Interviewer: What is the target, and where does the binder sit?

Designer: It is HUU48_11065, a UPF0102 protein from Bacteroidota. A nanobody is modelled against a helix and a nearby strand edge. All structures and outcomes here are computed, with no experimental confirmation.

Interviewer: The target sequence is: MAKHNTLGLRGEILAQRFLMGKGYNILATNWRLQKFELDIVAEYMNELVVVEVKTRSTRHFGDAQLMVSEKKQQHLVNGAQAYIEAYQIELPCRFDIISIYPNENNRVEHFENAFGPQW

The starting nanobody is: QVQLVESGGGLVQPGGSLRLSCAASGSDSSIDTTGWYRQAPGKQRELVAHISRRGNTGYADSVKGRFTISRDNAKNTVYLQMNSLKPEDTAVYYCNEFRFKRVSPGSDTYLVEDSWGQGTQVTVSS

Backbone model:
């Protein structure tokens, strides 16, 4: 064993492990089609869950949707639609945010249903 | 407080098989995952496979179809069945458990606790 644990946690891996631990079925990671990119696509309790992973230095104390710009939110909604069409998904879709704070021992926040098409 | 004990490594010829075991002690948690990582000389440690307590699995592309991760919850043990081994699979294999606990009841915030085993050597050579 090294003198101290030198393994770092990558935010995307930590988020995947976290979601799996909560019972999510991971369908895709770093999914790309044309200009669309989705960090994590999962299934949970009969929903398609698109998860945006944010690595942050300080915690956000306001509305979770402010962590992702309106332009980015729309881009993610469009990307989720592309995923749904490509794989013939028949589940309702929801959008989550996972924030990871490396400077706070990789503290993890999970904001379920943080934004959606009707906002 | 979780102790992880790996076993099952060794020397094997290409095309052979090995079964790694990771036995854990300590209390159960509904939000945890166990993973196998490997580290070859001069390379960064990489995730090979992971499994949740509920049985959800994930694999690195390089091992899909050849490796199978499974768990026996009664024995608190996670297995990695490694088939069709290649020289490229030579590495020290580490067992790891991540546990996520809410900071307080109802919180959306979790703290991460992780445990690592000491590793077991797998060598695939002709």
């Amino acid at each position: 064993m090294a003198k101290h644990n030198t393994l770092g946690l990558r935010g995307e891996i930590l988020a995947q492990r976290f979601l799996m631990g909560k019972g999510y079925n991971i369908l895709a990671t770093n999914w790309r089609l044309q200009k669309f990119e989705l960090d994590i696509v999962a299934e949970y309790m009969n929903e398609l869950v698109v998860v945006e992973v944010k690595t942050r230095s300080t915690r956000h104390f306001g509305d979770a949707q402010l962590m992702v710009s309106e332009k980015k939110q729309q881009h993610l909604v469009n990307g989720a639609q592309a995923y749904i069409e490509a794989y013939q998904i028949e589940l309702p879709c929801r959008f989550d945010i996972i924030s990871i704070y490396p400077n706070e021992n990789n503290r993890v926040e999970h904001f379920e249903n943080a934004f959606g098409p009707q906002w | 407080q979780v102790q992880l004990v790996e076993s099952g490594g060794g020397l094997v010829q290409p095309g052979g098989s090995l079964r790694l075991s990771c036995a854990a002690s300590g209390s159960d948690s509904s939000i945890d995952t166990t993973g196998w990582y490997r580290q070859a000389p001069g390379k960064q440690r990489e995730l090979v496979a992971h499994i949740s307590r509920r049985g959800n699995t994930g694999y690195a592309d390089s091992v899909k179809g050849r490796f199978t991760i499974s768990r026996d919850n009664a024995k608190n043990t996670v297995y990695l069945q490694m088939n069709s081994l290649k020289p490229e699979d030579t590495a020290v294999y580490y067992c790891n458990e991540f546990r996520f606990k809410r900071v307080s009841p109802g919180s959306d915030t979790y703290l991460v606790e992780d445990s690592w085993g000491q590793g077991t050597q797998v060598t695939v050579s002709s």

How do they meet?

Designer: Numbering each chain sequentially, without an antibody scheme, binder T33, Y37, H50, N96 and F98 surround target R17. In CDR3, D108 and Y110 pair backbones with target H110 and V108.

Interviewer: What happens with G35N, in CDR1?

Designer: The modelled interface deteriorates. G35 only grazes target R17, and with asparagine the binder cannot be placed reliably. There may be no room for a side chain. The start remains the working design.

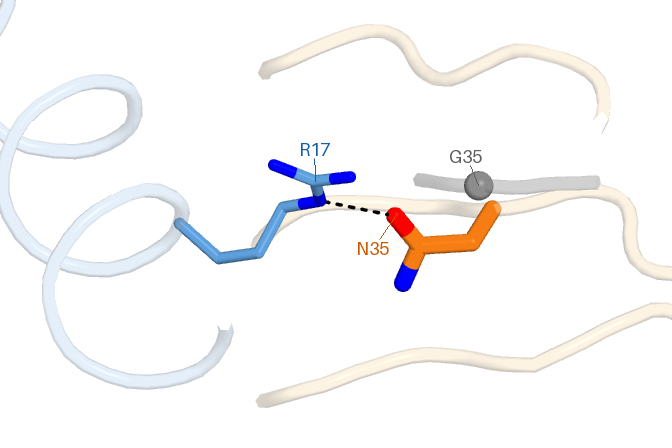
G35N is shown with target R17, the old residue gray, the new orange and the target blue. Here and below, any dashes link polar atoms that lie close in one sampled model; the text counts only contacts that most of the models share.

Interviewer: And D32I+Y110H, in CDR1 and CDR3?

Designer: Predicted affinity holds level, so neither edit is kept. Position 32 still brushes target G21, while histidine preserves tyrosine's packing against target F18 and its backbone pairing, suggesting another aromatic ring can serve.

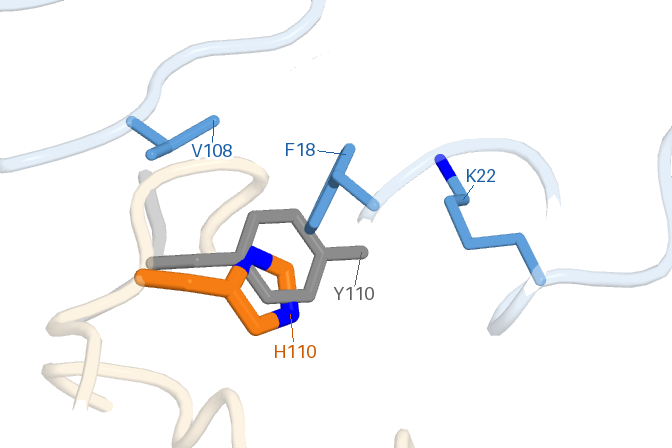
Y110H is shown with target F18, K22 and V108.

Interviewer: What about L111M+D114E, both in CDR3?

Designer: The modelled interface improves, making this the working design. Methionine keeps leucine's contact with target R107 and adds target N105. Aspartate hardly reaches target N5, whereas the longer glutamate hydrogen-bonds to target T6. Extra reach may help, though this candidate cannot separate the edits.

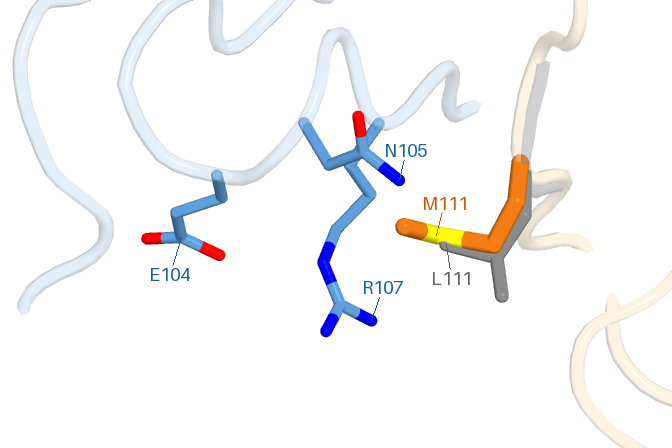
L111M appears with target E104, N105 and R107.

Interviewer: How does I31T+Y110V fare?

Designer: It is expected to reduce affinity greatly. In CDR1, I31 rests against target F18 and G21, but threonine finds no lasting contact. V110 retains the backbone pairing and still meets target F18, without a ring. Either loss of bulk could be responsible.

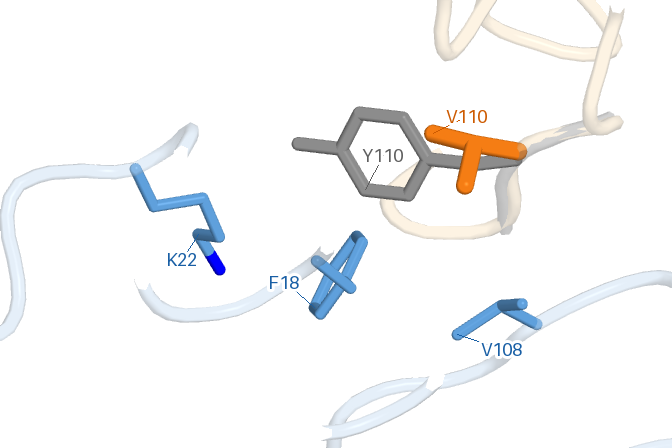
Y110V appears with target F18, K22 and V108.

Interviewer: What does E114A do?

Designer: The modelled interface deteriorates sharply. Alanine gives up both the hydrogen bond and the packing with target T6, suggesting that glutamate's long polar side chain matters at this stage. E114 stays.

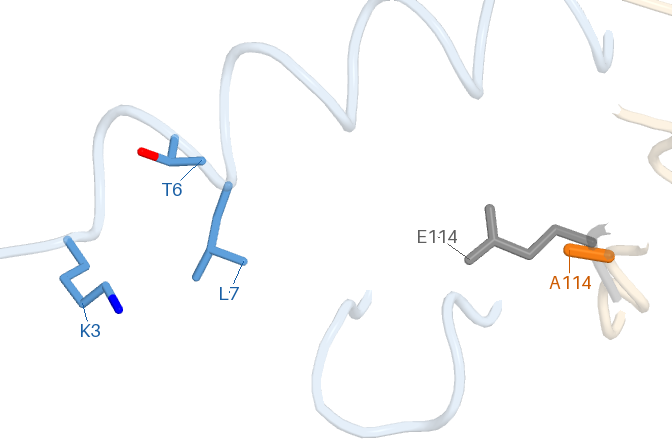
E114A is drawn with target K3, T6 and L7.

Interviewer: And F98N, in CDR3?

Designer: That edit is expected to enhance affinity and joins the working design. Phenylalanine lies against target L14 and R17; asparagine keeps the leucine contact and hydrogen-bonds to the arginine, whose charged tip may prefer a polar partner. Binder H50 also gains a bond to target R17, and binder S52 to the backbone of target M20.

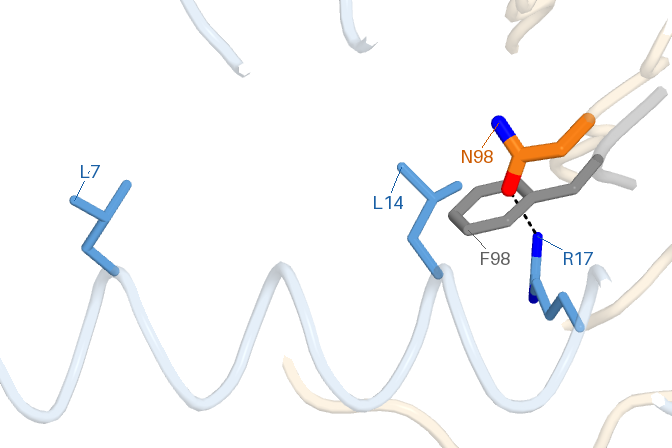
F98N is drawn with target L7, L14 and R17.

Interviewer: What comes of I51F, in CDR2?

Designer: The modelled interface deteriorates. Isoleucine's glancing contact with target M20 disappears, the binder shifts, and its T33 and H50 lose hydrogen bonds to target R17. The larger ring may disturb the loop's support.

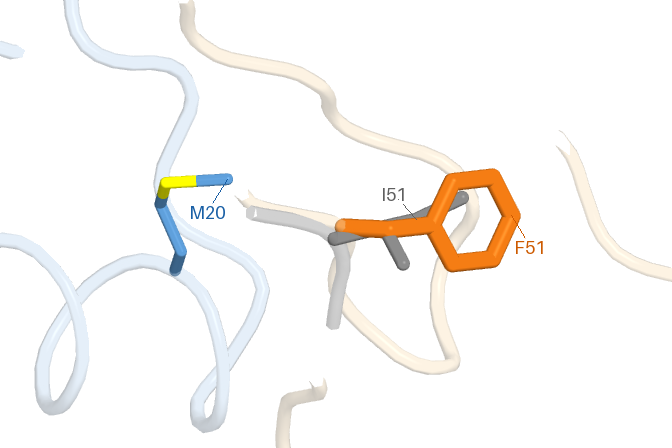
I51F is shown with target M20.

Interviewer: How about E97D+T109H, in CDR3?

Designer: Expected affinity is essentially unchanged, and the working design stands. Position 97 still only skims target R17. Histidine adds hydrogen bonds to target R107 and E109, where threonine simply packs, so extra bonds need not bring a predicted gain.

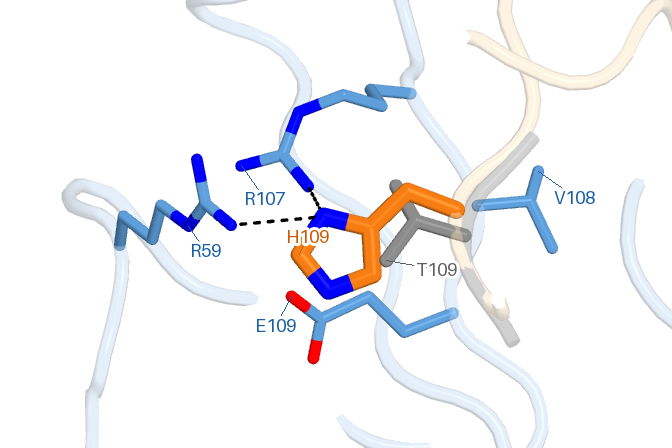
T109H is shown with target R59, R107, V108 and E109.

Interviewer: And I51P+N56S, in CDR2?

Designer: A large reduction in affinity is expected. P51 remains marginal to target M20, while the shorter S56 loses asparagine's packing there. The binder moves, and its I31 leaves target G21. Proline may distort the backbone, but neither edit is isolated.

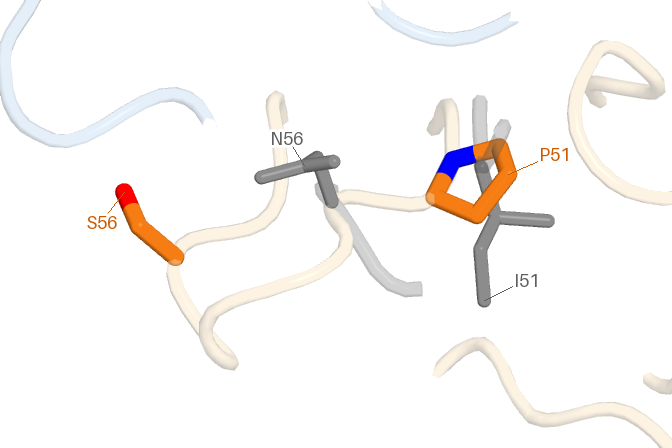
I51P+N56S is shown with the old binder laid onto the new pose.

Interviewer: What about S52N, in the same loop?

Designer: The modelled interface improves, and this candidate becomes the working design. Asparagine keeps serine's hydrogen bond to the backbone of target M20 and adds another to that of target Y24, plausibly through its longer reach. Around target R17, binder Y37 gains a bond as binder N98 loses its own.

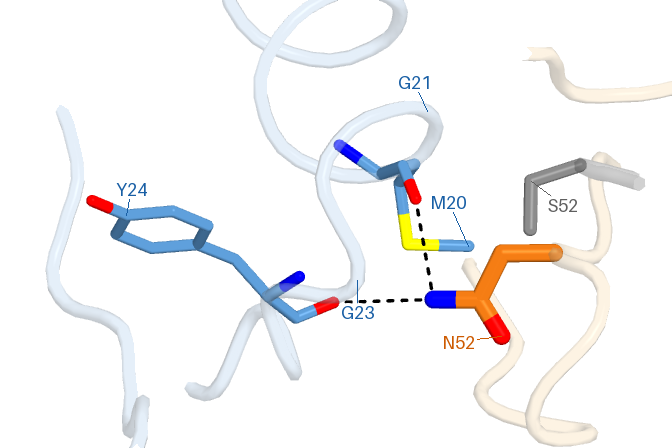
S52N appears with target M20, G21, G23 and Y24.

Interviewer: How does N56L turn out?

Designer: It is expected to reduce affinity substantially. N56 now lies against target N25, whereas leucine meets target G23. Binder N52 and R54 lose their bonds to the target backbone, so the polar N56 may help align its neighbours.

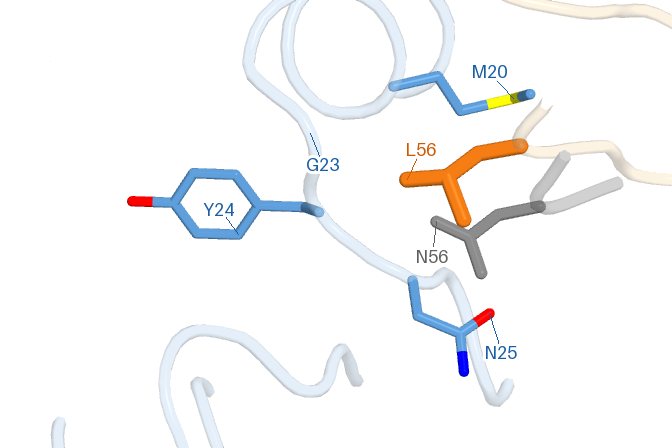
N56L appears with target M20, G23, Y24 and N25.

Interviewer: And T33V, in CDR1?

Designer: The modelled interface deteriorates. Valine still touches target R17 and M20, but loses target G21 and the backbone hydrogen bond to the arginine. Since the shapes are similar, threonine's hydroxyl may help position the loop.

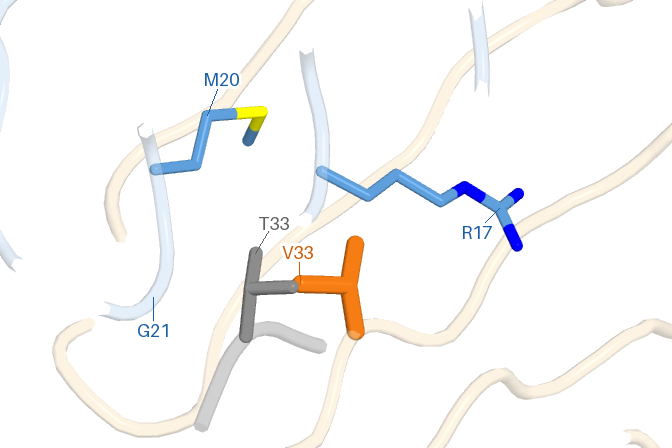
T33V is drawn with target R17, M20 and G21.

Interviewer: What follows from D32S+D108P?

Designer: The modelled interface deteriorates severely, leaving no dependable placement. D32 is peripheral, but D108 pairs backbones with target H110. Proline lacks an amide hydrogen and could disrupt that pairing, although the serine may contribute.

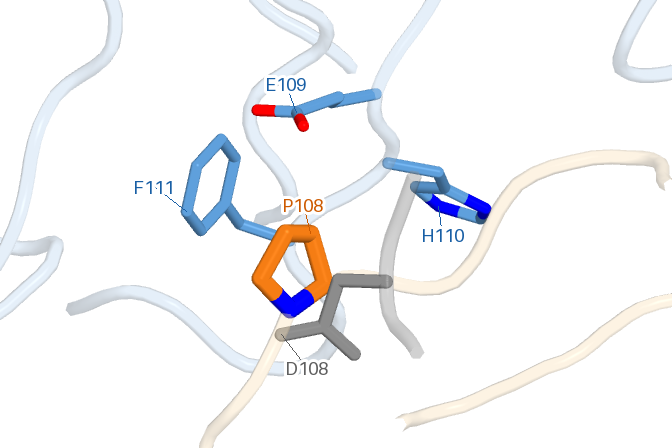
D108P is drawn with target E109, H110 and F111.

Interviewer: What about Y110L?

Designer: It is expected to reduce affinity greatly. Tyrosine here lies against target F18 and K22, hydrogen-bonds to that lysine and pairs with target V108. With leucine, no convincing arrangement emerges. Together with the histidine and valine candidates, this suggests a flat ring matters.

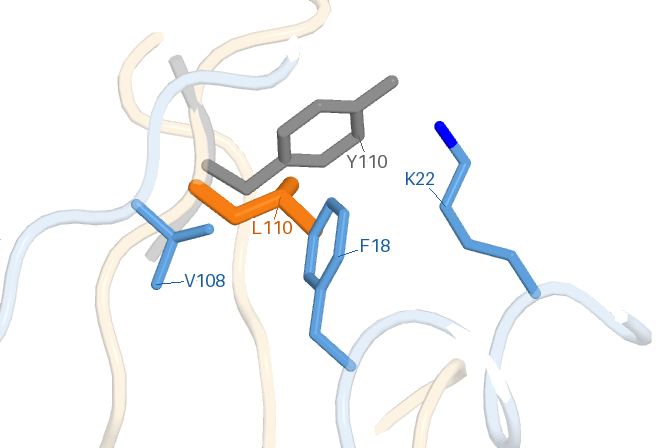
Y110L is shown with target F18, K22 and V108.

Interviewer: And R54Y, in CDR2?

Designer: The modelled interface deteriorates. Both residues rest on target G23, but only arginine hydrogen-bonds to its backbone, perhaps because a flexible donor reaches it more easily.

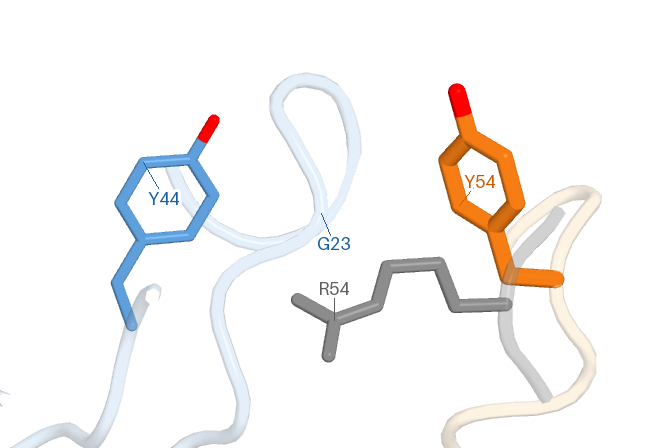
R54Y is shown with target G23 and Y44.

Interviewer: How does I51L+N52M do?

Designer: Expected affinity is much reduced, and the binder's position becomes uncertain. I51 scarcely meets target M20, while N52 bonds to the backbone of target M20 and Y24. Methionine cannot donate such bonds, a plausible cause, though leucine may share the blame.

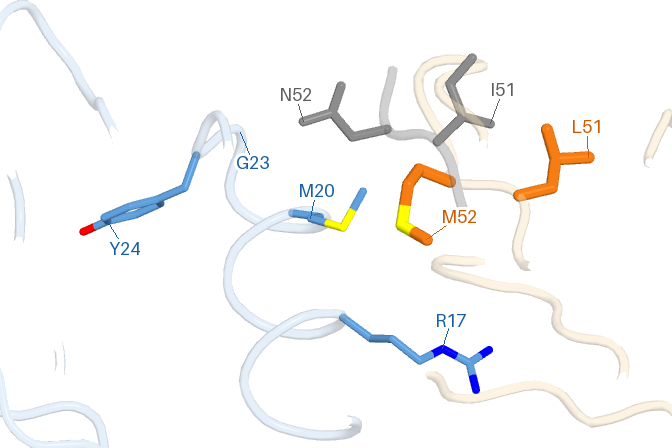
I51L+N52M appears with target R17, M20, G23 and Y24.

Interviewer: What does N52T do?

Designer: The modelled interface deteriorates markedly. Threonine still touches target M20 but loses asparagine's bonds to the target backbone, and binder R54 loses its bond to target G23. Polarity alone seems insufficient without suitable reach and shape.

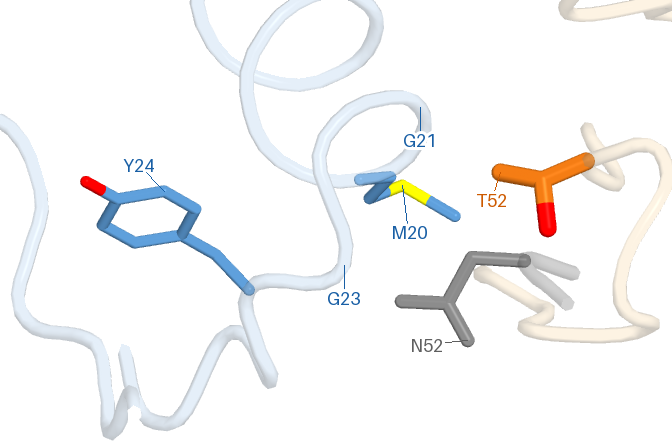
N52T appears with target M20, G21, G23 and Y24.

Interviewer: And T33D?

Designer: It is expected to reduce affinity steeply. Aspartate forms a salt bridge with target R17 but gives up threonine's packing against target M20 and G21, while binder I31 loses target G21 and K22. The charge pair apparently cannot repay the lost fit.

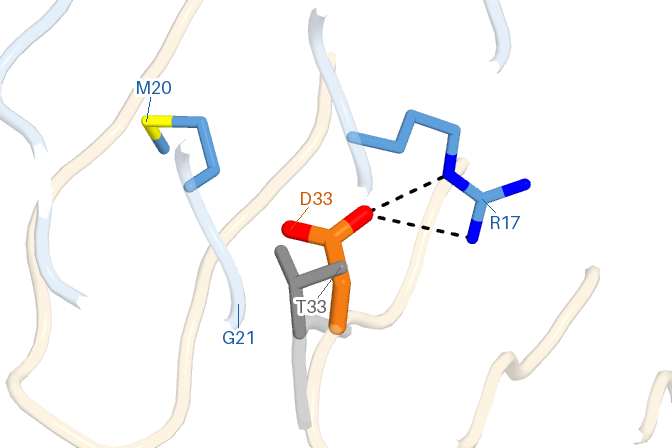
T33D is drawn with target R17, M20 and G21.

Interviewer: Which design is best overall?

Designer: The one carrying S52N+F98N+L111M+D114E. Its modelled interface improves greatly on the start and is predicted with moderate confidence.

Its sequence is: QVQLVESGGGLVQPGGSLRLSCAASGSDSSIDTTGWYRQAPGKQRELVAHINRRGNTGYADSVKGRFTISRDNAKNTVYLQMNSLKPEDTAVYYCNENRFKRVSPGSDTYMVEESWGQGTQVTVSS

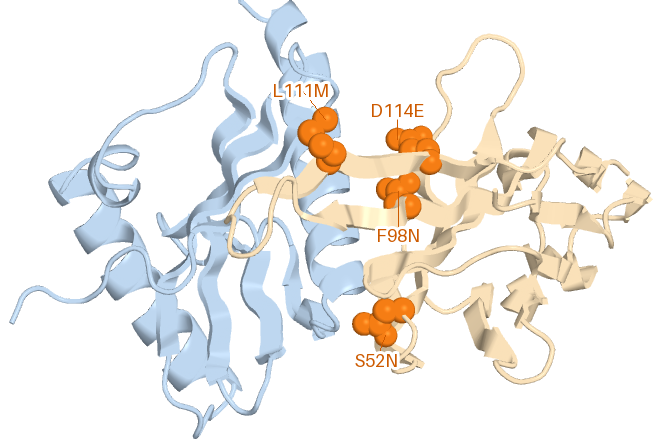
The final complex shows the target pale blue, the binder pale orange and the changed side chains as orange spheres.

Interviewer: What does this target want from a binder?

Designer: The predictions favor neutral polar partners around target R17: binder T33, Y37, H50, N96 and N98. In CDR2, they favor donors that reach the target backbone, N52 and R54, with N56 alongside. Binder I31, F100 and V112 supply hydrophobic packing on the helix, while CDR3 pairs with the target strand and carries an aromatic ring at 110. Binder M111 and E114 are favored together, although E114 has no steady contact in the final model.

They disfavor enlarging binder G35 or I51, trimming E114 to alanine, placing aliphatic residues at 33, 56 or 110, and trading packing for a salt bridge at 33. Proline at 51 or 108 also looks risky, though that evidence comes only from paired edits.